Our target was a transcriptional regulator of the MarR family from Idiomarina. The binding site was a mostly helical surface, rich in arginine, with acidic residues and a few leucines among them.

The target sequence: MSDFSPERELMLLMADVSRLAKRDFDERAKALSLTRAQWSILARLTRCQGVKQSELADLLELKPITLARHIDRLQSGGWVERRADVNDRRVWRLYLTEQAKPVLDQLQALGKETQQRTLRDIDESSRQLLLQALRTMKRNLTA

The starting minibinder: SDKYNENDTPEQAEARKRRLEKKYGEAKEVFKAIEKALEELEAAGKKGSAEYEKAMDEFFAKHQELIGLQDDILEILYALRYR

The predicted pose of the binder on its target:
Amino acid sequence: MSDFSPERELMLLMADVSRLAKRDFDERAKALSLTRAQWSILARLTRCQGVKQSELADLLELKPITLARHIDRLQSGGWVERRADVNDRRVWRLYLTEQAKPVLDQLQALGKETQQRTLRDIDESSRQLLLQALRTMKRNLTA
Amino acid sequence: SDKYNENDTPEQAEARKRRLEKKYGEAKEVFKAIEKALEELEAAGKKGSAEYEKAMDEFFAKHQELIGLQDDILEILYALRYR
């Protein structure tokens, strides 16, 4: 028999929707020759330039060395640069370069396609309610 | 294909998941070998060599494969939980 607790279903659906959206985007990003890890790095950095490399590894659930290798490749490609932290020179902070703008624009366009597919048949009032609820859930888990 | 099939019985879906788990385990062992090769090349001062770059290409490809297999396994797992 299935477990039909609304609370349990909500938690399972949030995880599954997140996974399916990432999978959808990953298929689209193949046209840019970007792996899941690479586009995840670029997408996250559009929202948090200057993040510590160690913090980004945690956010993306990657081993530090795995992230570092992906950053090496993105830096060699001219899209990401490392800057030493002003208070601790052993700490790297990550920034997008100006050369990244074209690939970021392409990622944004592909992101809109995933968003449109994901949100299809959800009206604006329902979208706003969902957004507010997710913000509250995030505050609950980060307070 | 071992991907989720909505027409599967629970037994068929479970069999697909087990095959994917085996593929994941095999790919994981290859990934570990690539990681070790990269570590050895780095320790030998060969970061940036042709050998190193080839191993890095293999690292990125295998990491992407593991992610895809994990996605496929989870899709079946969630489908079985909703039945």
């Amino acid at each position: 028999m299935s477990d039909f607790s609304p609370e349990r279903e909500l938690m399972l659906l949030m995880a599954d929707v997140s996974r399916l959206a990432k999978r959808d985007f990953d298929e689209r990003a193949k046209a840019l020759s970007l792996t899941r890890a690479q586009w995840s790095i670029l997408a996250r950095l559009t929202r948090c330039q200057g993040v510590k490399q160690s913090e980004l590894a945690d956010l993306l659930e990657l081993k530090p060395i795995t992230l570092a290798r992906h950053i090496d490749r993105l830096q060699s490609g001219g899209w990401v640069e490392r800057r030493a932290d002003v208070n601790d020179r052993r700490v790297w902070r990550l920034y997008l370069t100006e050369q990244a703008k074209p690939v970021l624009d392409q990622l944004q366009a592909l992101g809109k396609e995933t968003q449109q597919r994901t949100l299809r048949d959800i009206d604006e009032s329902s979208r706003q309610l969902l957004l507010q609820a997710l913000r509250t859930m995030k505050r609950n888990l980060t307070a | 294909s071992d991907k989720y099939n909505e027409n599967d019985t629970p037994e068929q879906a479970e069999a697909r998941k087990r095959r994917l788990e085996k593929k994941y385990g095999e790919a994981k062992e290859v990934f570990k070998a690539i990681e070790k090769a990269l570590e050895e090349l780095e320790a030998a001062g060969k970061k940036g060599s042709a050998e190193y770059e080839k191993a890095m290409d293999e690292f990125f490809a295998k990491h992407q494969e593991l992610i895809g297999l994990q996605d496929d396994i989870l899709e079946i797992l969630y489908a079985l939980r909703y039945r």

The binder's second helix made most of the contacts, running from the target's Arg69, His70 and Arg73, past Arg36 and Arg19, to Leu12. Every edit was to the binder, and fell in that helix unless I say otherwise. Each variant was compared with the incumbent, the best design so far. All structures and outcomes were computed, and none was tested by experiment.

## Variant 1

We began with leucine in place of Gly68, which had no steady contact, and leucine in place of Arg81, which sat near the target's Arg8. The prediction: probably a far better binder, and our new incumbent. Leu81 rested against target Leu12, while Leu68 grazed target Asp26 and Arg36. Relieving charge repulsion or replacing a flexible glycine within a helix could each have helped.

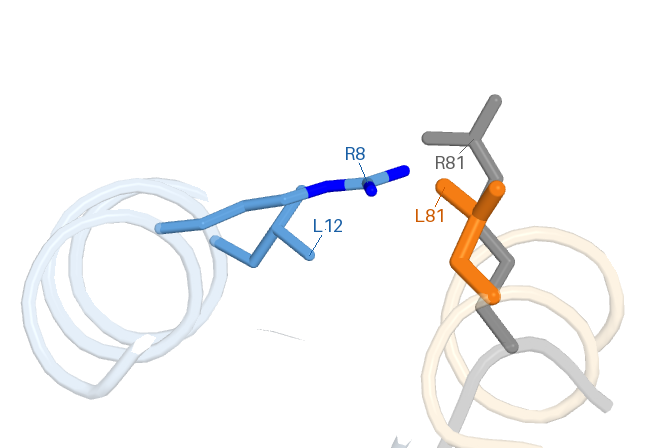
Leucine in place of Arg81 near target Arg8 and Leu12, with the old side chain gray, the new orange and the target's residues blue. Dashes in these pictures mark polar contacts in a single prediction; only those that persist from model to model count as bonds in the text.

## Variant 2

Next came glutamate in place of Leu74 and asparagine in place of Tyr78. The leucine had touched target Arg19, the tyrosine target Ala15 and Asp16. The predicted effect on affinity was beneficial, and both edits stayed. Glu74 still lay against Arg19, and Asn78 hydrogen-bonded to Asp16. Polar side chains may have suited this charged patch better.

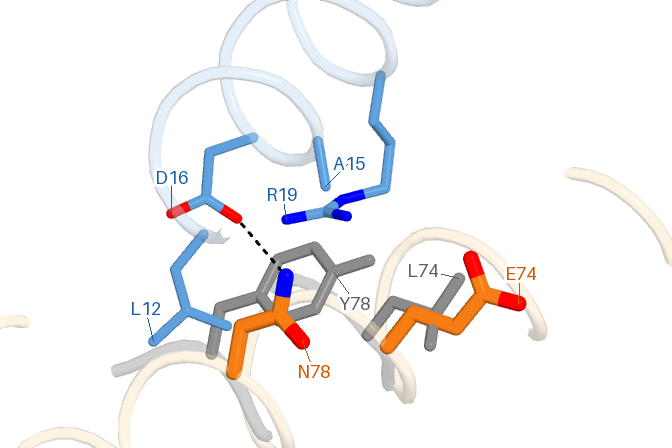
Asparagine in place of Tyr78 and glutamate in place of Leu74, near target Asp16 and Arg19.

## Variant 3

Glutamate went in place of both Leu68, by now against target Arg23, and Asn78, the partner of target Asp16. Here's what that did: it lowered predicted affinity. Glu68 and Glu78 formed salt bridges to target Lys30 and Arg19, respectively, but also approached the target's Asp26, Glu27 and Asp16. Repulsion plausibly outweighed the gains.

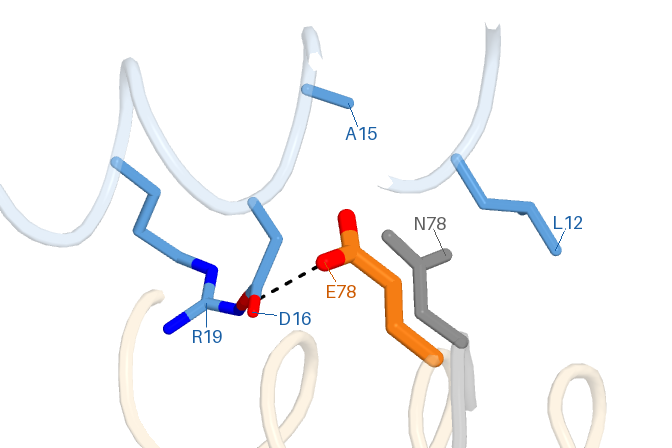
Glutamate in place of Asn78, near target Asp16 and Arg19.

## Variant 4

This variant had tryptophan in place of Glu53, which had paired with target Arg73, and isoleucine in place of Phe60, which had touched target Arg69, His70 and Arg73. It was predicted to bind better and became the incumbent. Trp53 covered target Asp72, Arg73 and Ser76, Ile60 kept His70 and Arg73, and binder Tyr52 gained a hydrogen bond to Asp72. Together, the edits may have improved the local fit.

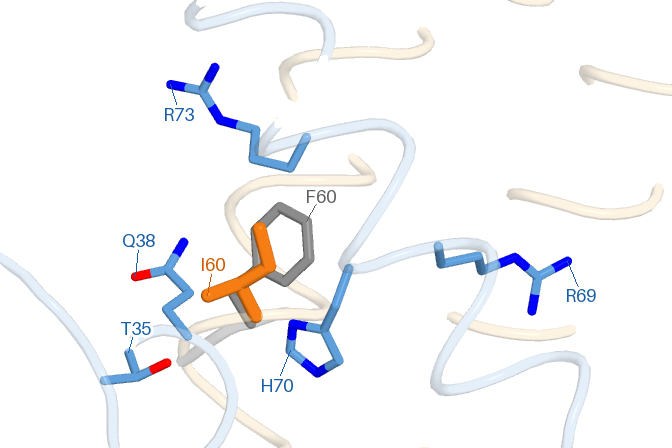
Isoleucine in place of Phe60, near target Arg69, His70 and Arg73.

## Variant 5

Now take glutamate in place of Asp71, salt-bridged to target Arg36, and glycine in place of Asn78, bonded to target Asp16. No effect on affinity was expected, so the incumbent stayed. Glu71 bridged to target Arg23 as well as Arg36, perhaps offsetting the lost hydrogen bond.

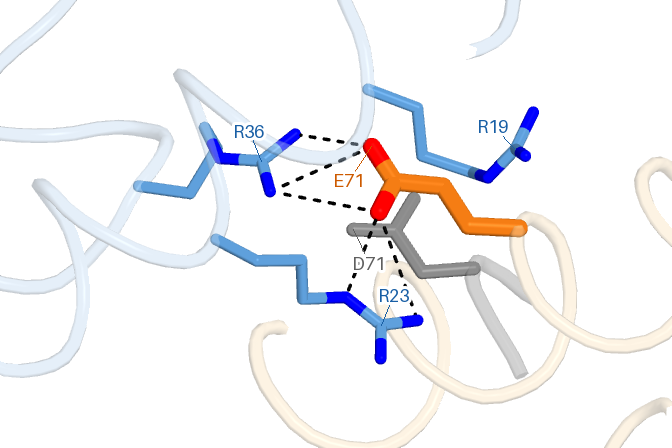
Glutamate in place of Asp71, near target Arg19, Arg23 and Arg36.

## Variant 6

Asparagine went in place of Glu75, which had skimmed target Arg19 and Leu20, and arginine in place of Tyr82, which had leaned on target Glu9 and Leu12. This left predicted affinity about unchanged. Arg82 kept that packing and added salt bridges to target Glu9 and Asp16, which may only have repaid the cost of shedding water.

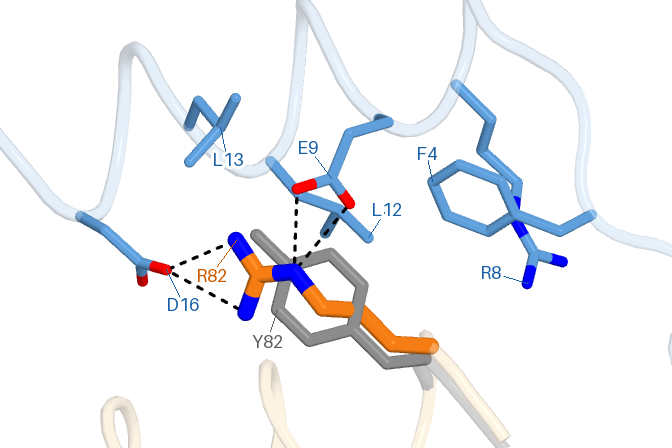
Arginine in place of Tyr82, near target Glu9, Leu12 and Asp16.

## Variant 7

Then came glutamate in place of Asp72, paired with target Arg23, and glutamine in place of Asn78, bonded to target Asp16. The prediction: probably a neutral change. Both longer side chains stayed near their partners but lost the salt bridge or hydrogen bond. The contacts don't explain why that cost so little.

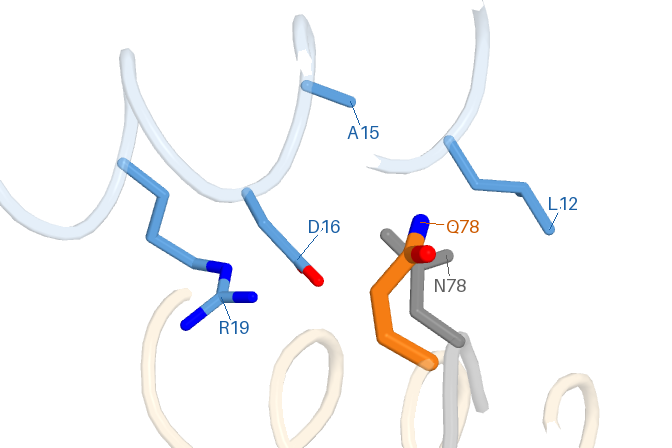
Glutamine in place of Asn78, near target Ala15 and Asp16.

## Variant 8

Serine went in place of both Ile60, nestled against target His70 and Arg73, and His63, hydrogen-bonded to that same His70. The predicted effect on affinity was strongly detrimental. Ser60 only brushed target Thr35 and Gln38, and Ser63 hardly reached His70. Such small side chains probably left this patch underfilled.

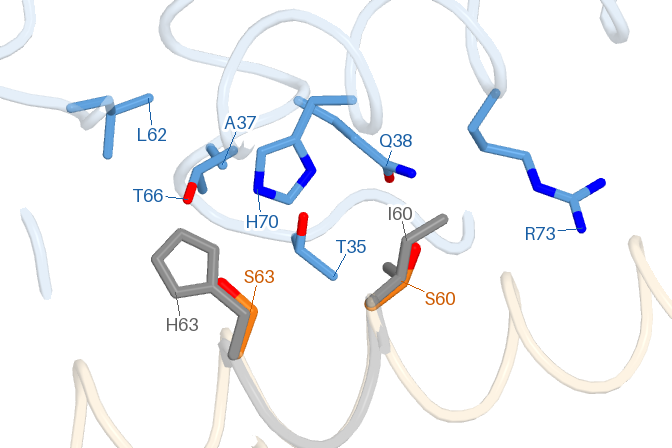
Serine in place of Ile60 and His63, near target Thr35, Gln38, His70 and Arg73.

## Variant 9

Consider serine in place of Glu74, now only grazing target Arg19, and glutamate in place of Arg83, at the binder's tail with no steady partner. Here's what they did: they kept modelled affinity about level. Ser74 lay against Arg19 and Glu83 stayed unengaged, suggesting that neither old side chain was essential.

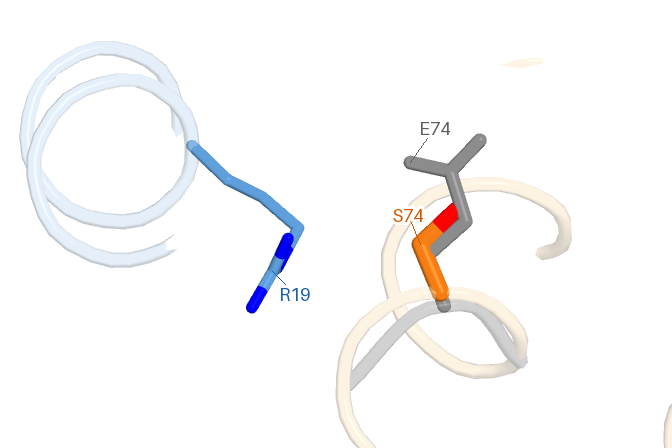
Serine in place of Glu74, near target Arg19.

## Variant 10

Two starting residues returned: glutamate in place of Trp53, which had covered target Asp72, Arg73 and Ser76, and arginine in place of Leu81, which had touched target Arg8 and Leu12. The change was computed to be roughly neutral. Glu53 regained its Arg73 salt bridge, while Arg81 kept a backbone hydrogen bond to Arg8 but lost Leu12. This hinted that Leu68 and Ile60 mattered more in the earlier gains, though neither was tested alone.

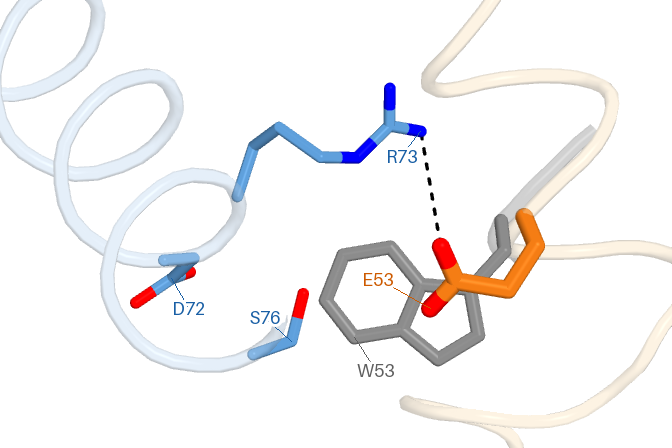
Glutamate in place of Trp53, near target Asp72, Arg73 and Ser76.

## Variant 11

Valine went in place of Glu42, a first-helix partner of target Arg69, and glutamate in place of Gln64, which had touched target Thr35 and hydrogen-bonded to the backbone of target Arg36. The expected effect on affinity: essentially none. Glu64 preserved those contacts. Val42 lost Arg69, but binder Glu35 and Glu39 picked it up, possibly compensating.

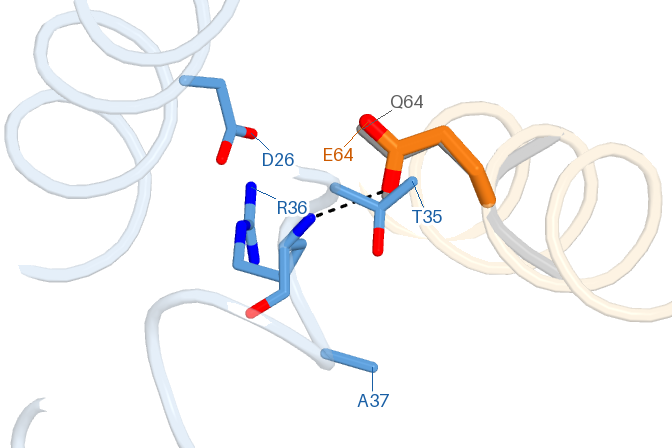
Glutamate in place of Gln64, near target Asp26, Thr35 and Arg36.

## Variant 12

Next we had lysine in place of Phe59, seated against target Thr66, Arg69 and His70, and valine in place of Ile67, against target Arg36. This lowered predicted affinity sharply. The binder could not be placed reliably, so I can't describe new contacts. Lost hydrophobic packing and a positive charge beside Arg69 were both plausible causes.

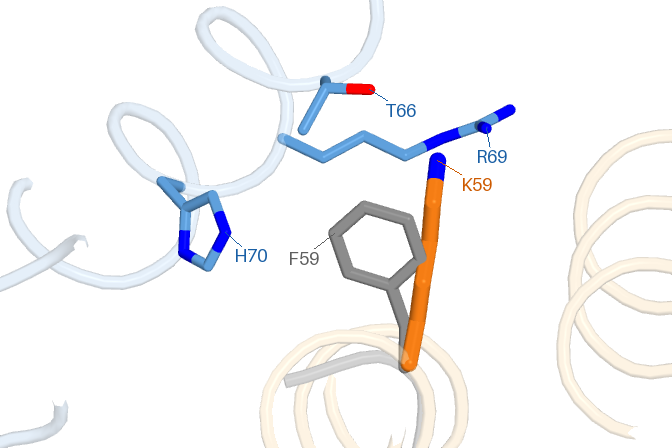
Lysine in place of Phe59, overlaid on the incumbent's pose near target Thr66, Arg69 and His70.

## Variant 13

Methionine went in place of Glu75, which had skimmed target Arg19 and Leu20, and glutamate in place of the unengaged Arg83. By prediction, this was probably a neutral change. Met75 settled against both target residues, and Glu83 brushed target Ser2. The added packing may have been too peripheral to matter.

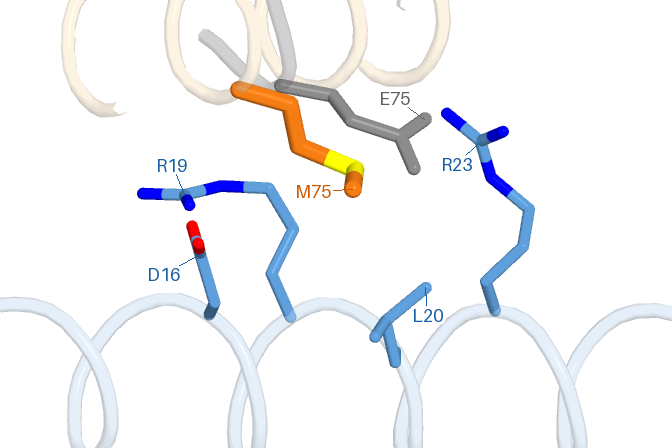
Methionine in place of Glu75, near target Arg19 and Leu20.

## Variant 14

This time it was aspartate in place of Glu39, on the first helix and just touching target Arg69, and lysine in place of Gln64, the partner of target Thr35 and Arg36. The computed effect on affinity was detrimental. Asp39 formed a salt bridge to Arg69, while Lys64 kept Thr35 but lost the backbone hydrogen bond. I suspect that loss, along with a positive charge near Arg36.

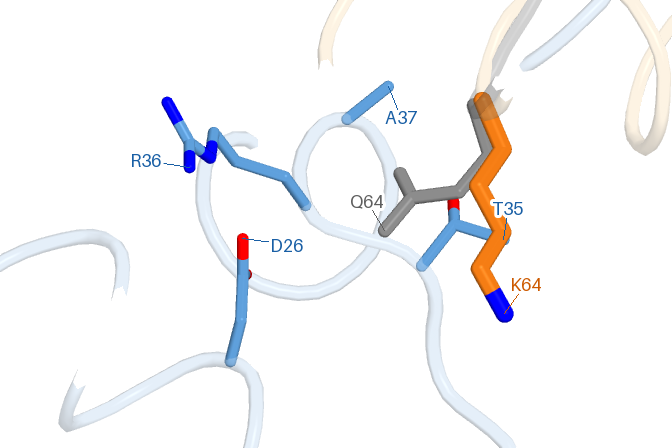
Lysine in place of Gln64, near target Thr35 and Arg36.

## Variant 15

Valine in place of Leu38, a first-helix contact of target Arg69, came with methionine in place of Glu75, lightly touching target Arg19 and Leu20. The pair kept predicted affinity much the same. Val38 still reached Arg69, so a shorter side chain apparently sufficed, and Met75 again lay against Arg19 and Leu20.

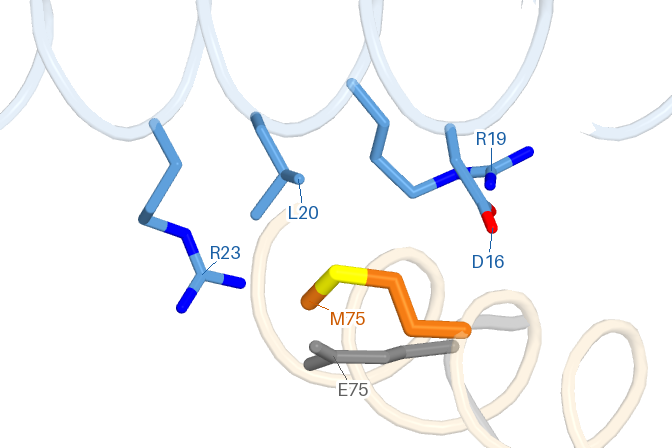
Methionine in place of Glu75, with target Asp16, Arg19, Leu20 and Arg23.

## Variant 16

Tyrosine went in place of both Ile60, against target His70 and Arg73, and Glu74, at the edge of target Arg19. The prediction: probably a far worse binder. Tyr74 rested on Arg19, while Tyr60 kept its neighbours and hydrogen-bonded to the backbone of target Arg69. However, binder Trp53 and Asp57 lost Arg73, and binder Tyr52 lost target Asp72. Since phenylalanine had fitted at position 60, the extra hydroxyl may have disturbed this cluster.

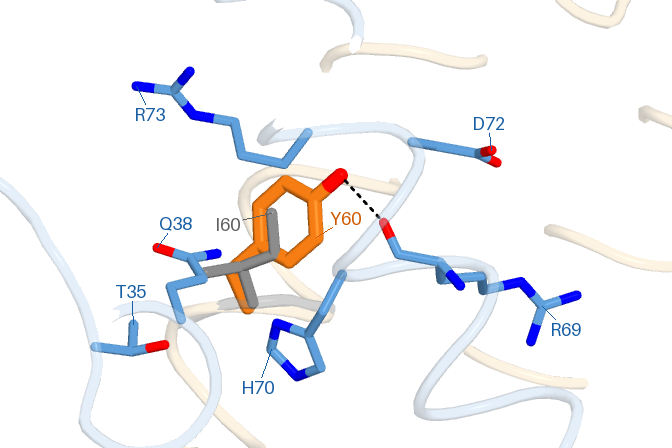
Tyrosine in place of Ile60, near target Arg69, His70 and Arg73.

## Variant 17

Here we had leucine in place of Asp71 and proline in place of Asp72, the salt-bridge partners of target Arg36 and Arg23, respectively. The predicted effect on affinity was detrimental. Leu71 scarcely met Arg36, Pro72 had no steady contact, and binder Asn78 and Leu81 lost their partners. The missing charges, a proline-distorted helix, or both could have been responsible.

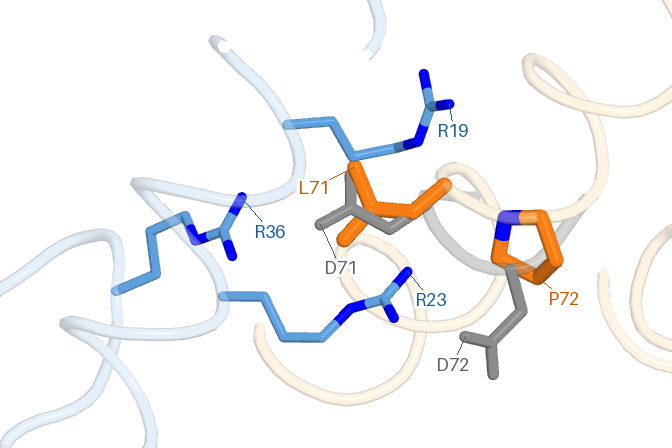
Leucine in place of Asp71 and proline in place of Asp72, near target Arg19, Arg23 and Arg36.

## What the predictions favored

The best design overall was variant 4, predicted to bind far better than the start. It carried forward Trp53, Ile60, Leu68, Glu74, Asn78 and Leu81.

Its sequence: SDKYNENDTPEQAEARKRRLEKKYGEAKEVFKAIEKALEELEAAGKKGSAEYWKAMDEFIAKHQELILLQDDIEEILNALLYR

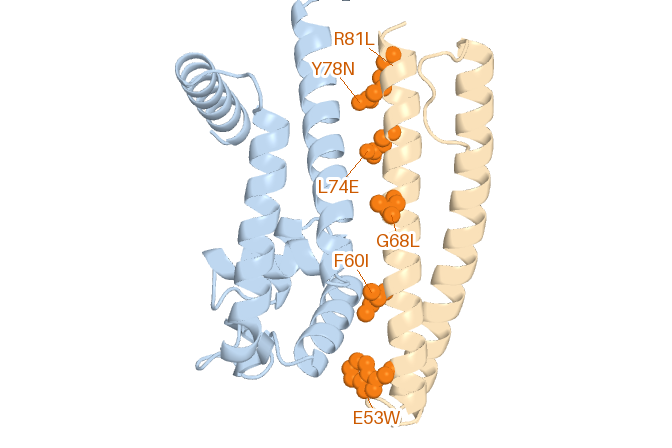
The final complex, with the target pale blue, the binder pale orange and side chains that differ from the start as orange spheres.

Because edits came in pairs, these lessons are inferences. Above all, the predictions favored snug packing around the target's Arg69, His70 and Arg73, supplied by the binder's aromatic Phe59, branched Ile60 and hydrogen-bonding His63. Around target Arg36, they favored a hydrophobic residue at binder position 67, a hydrogen bond to the target backbone from position 64, and an acid at 71. Leucine suited position 68, while positions 53, 75 and 81 to 83 tolerated quite different side chains.

They disfavored serine or tyrosine at 60, lysine at 59 or 64, acids at both 68 and 78, and proline within the contacting helix. Extra salt bridges were no guarantee of improvement, so the predictions favored securing the central packing first.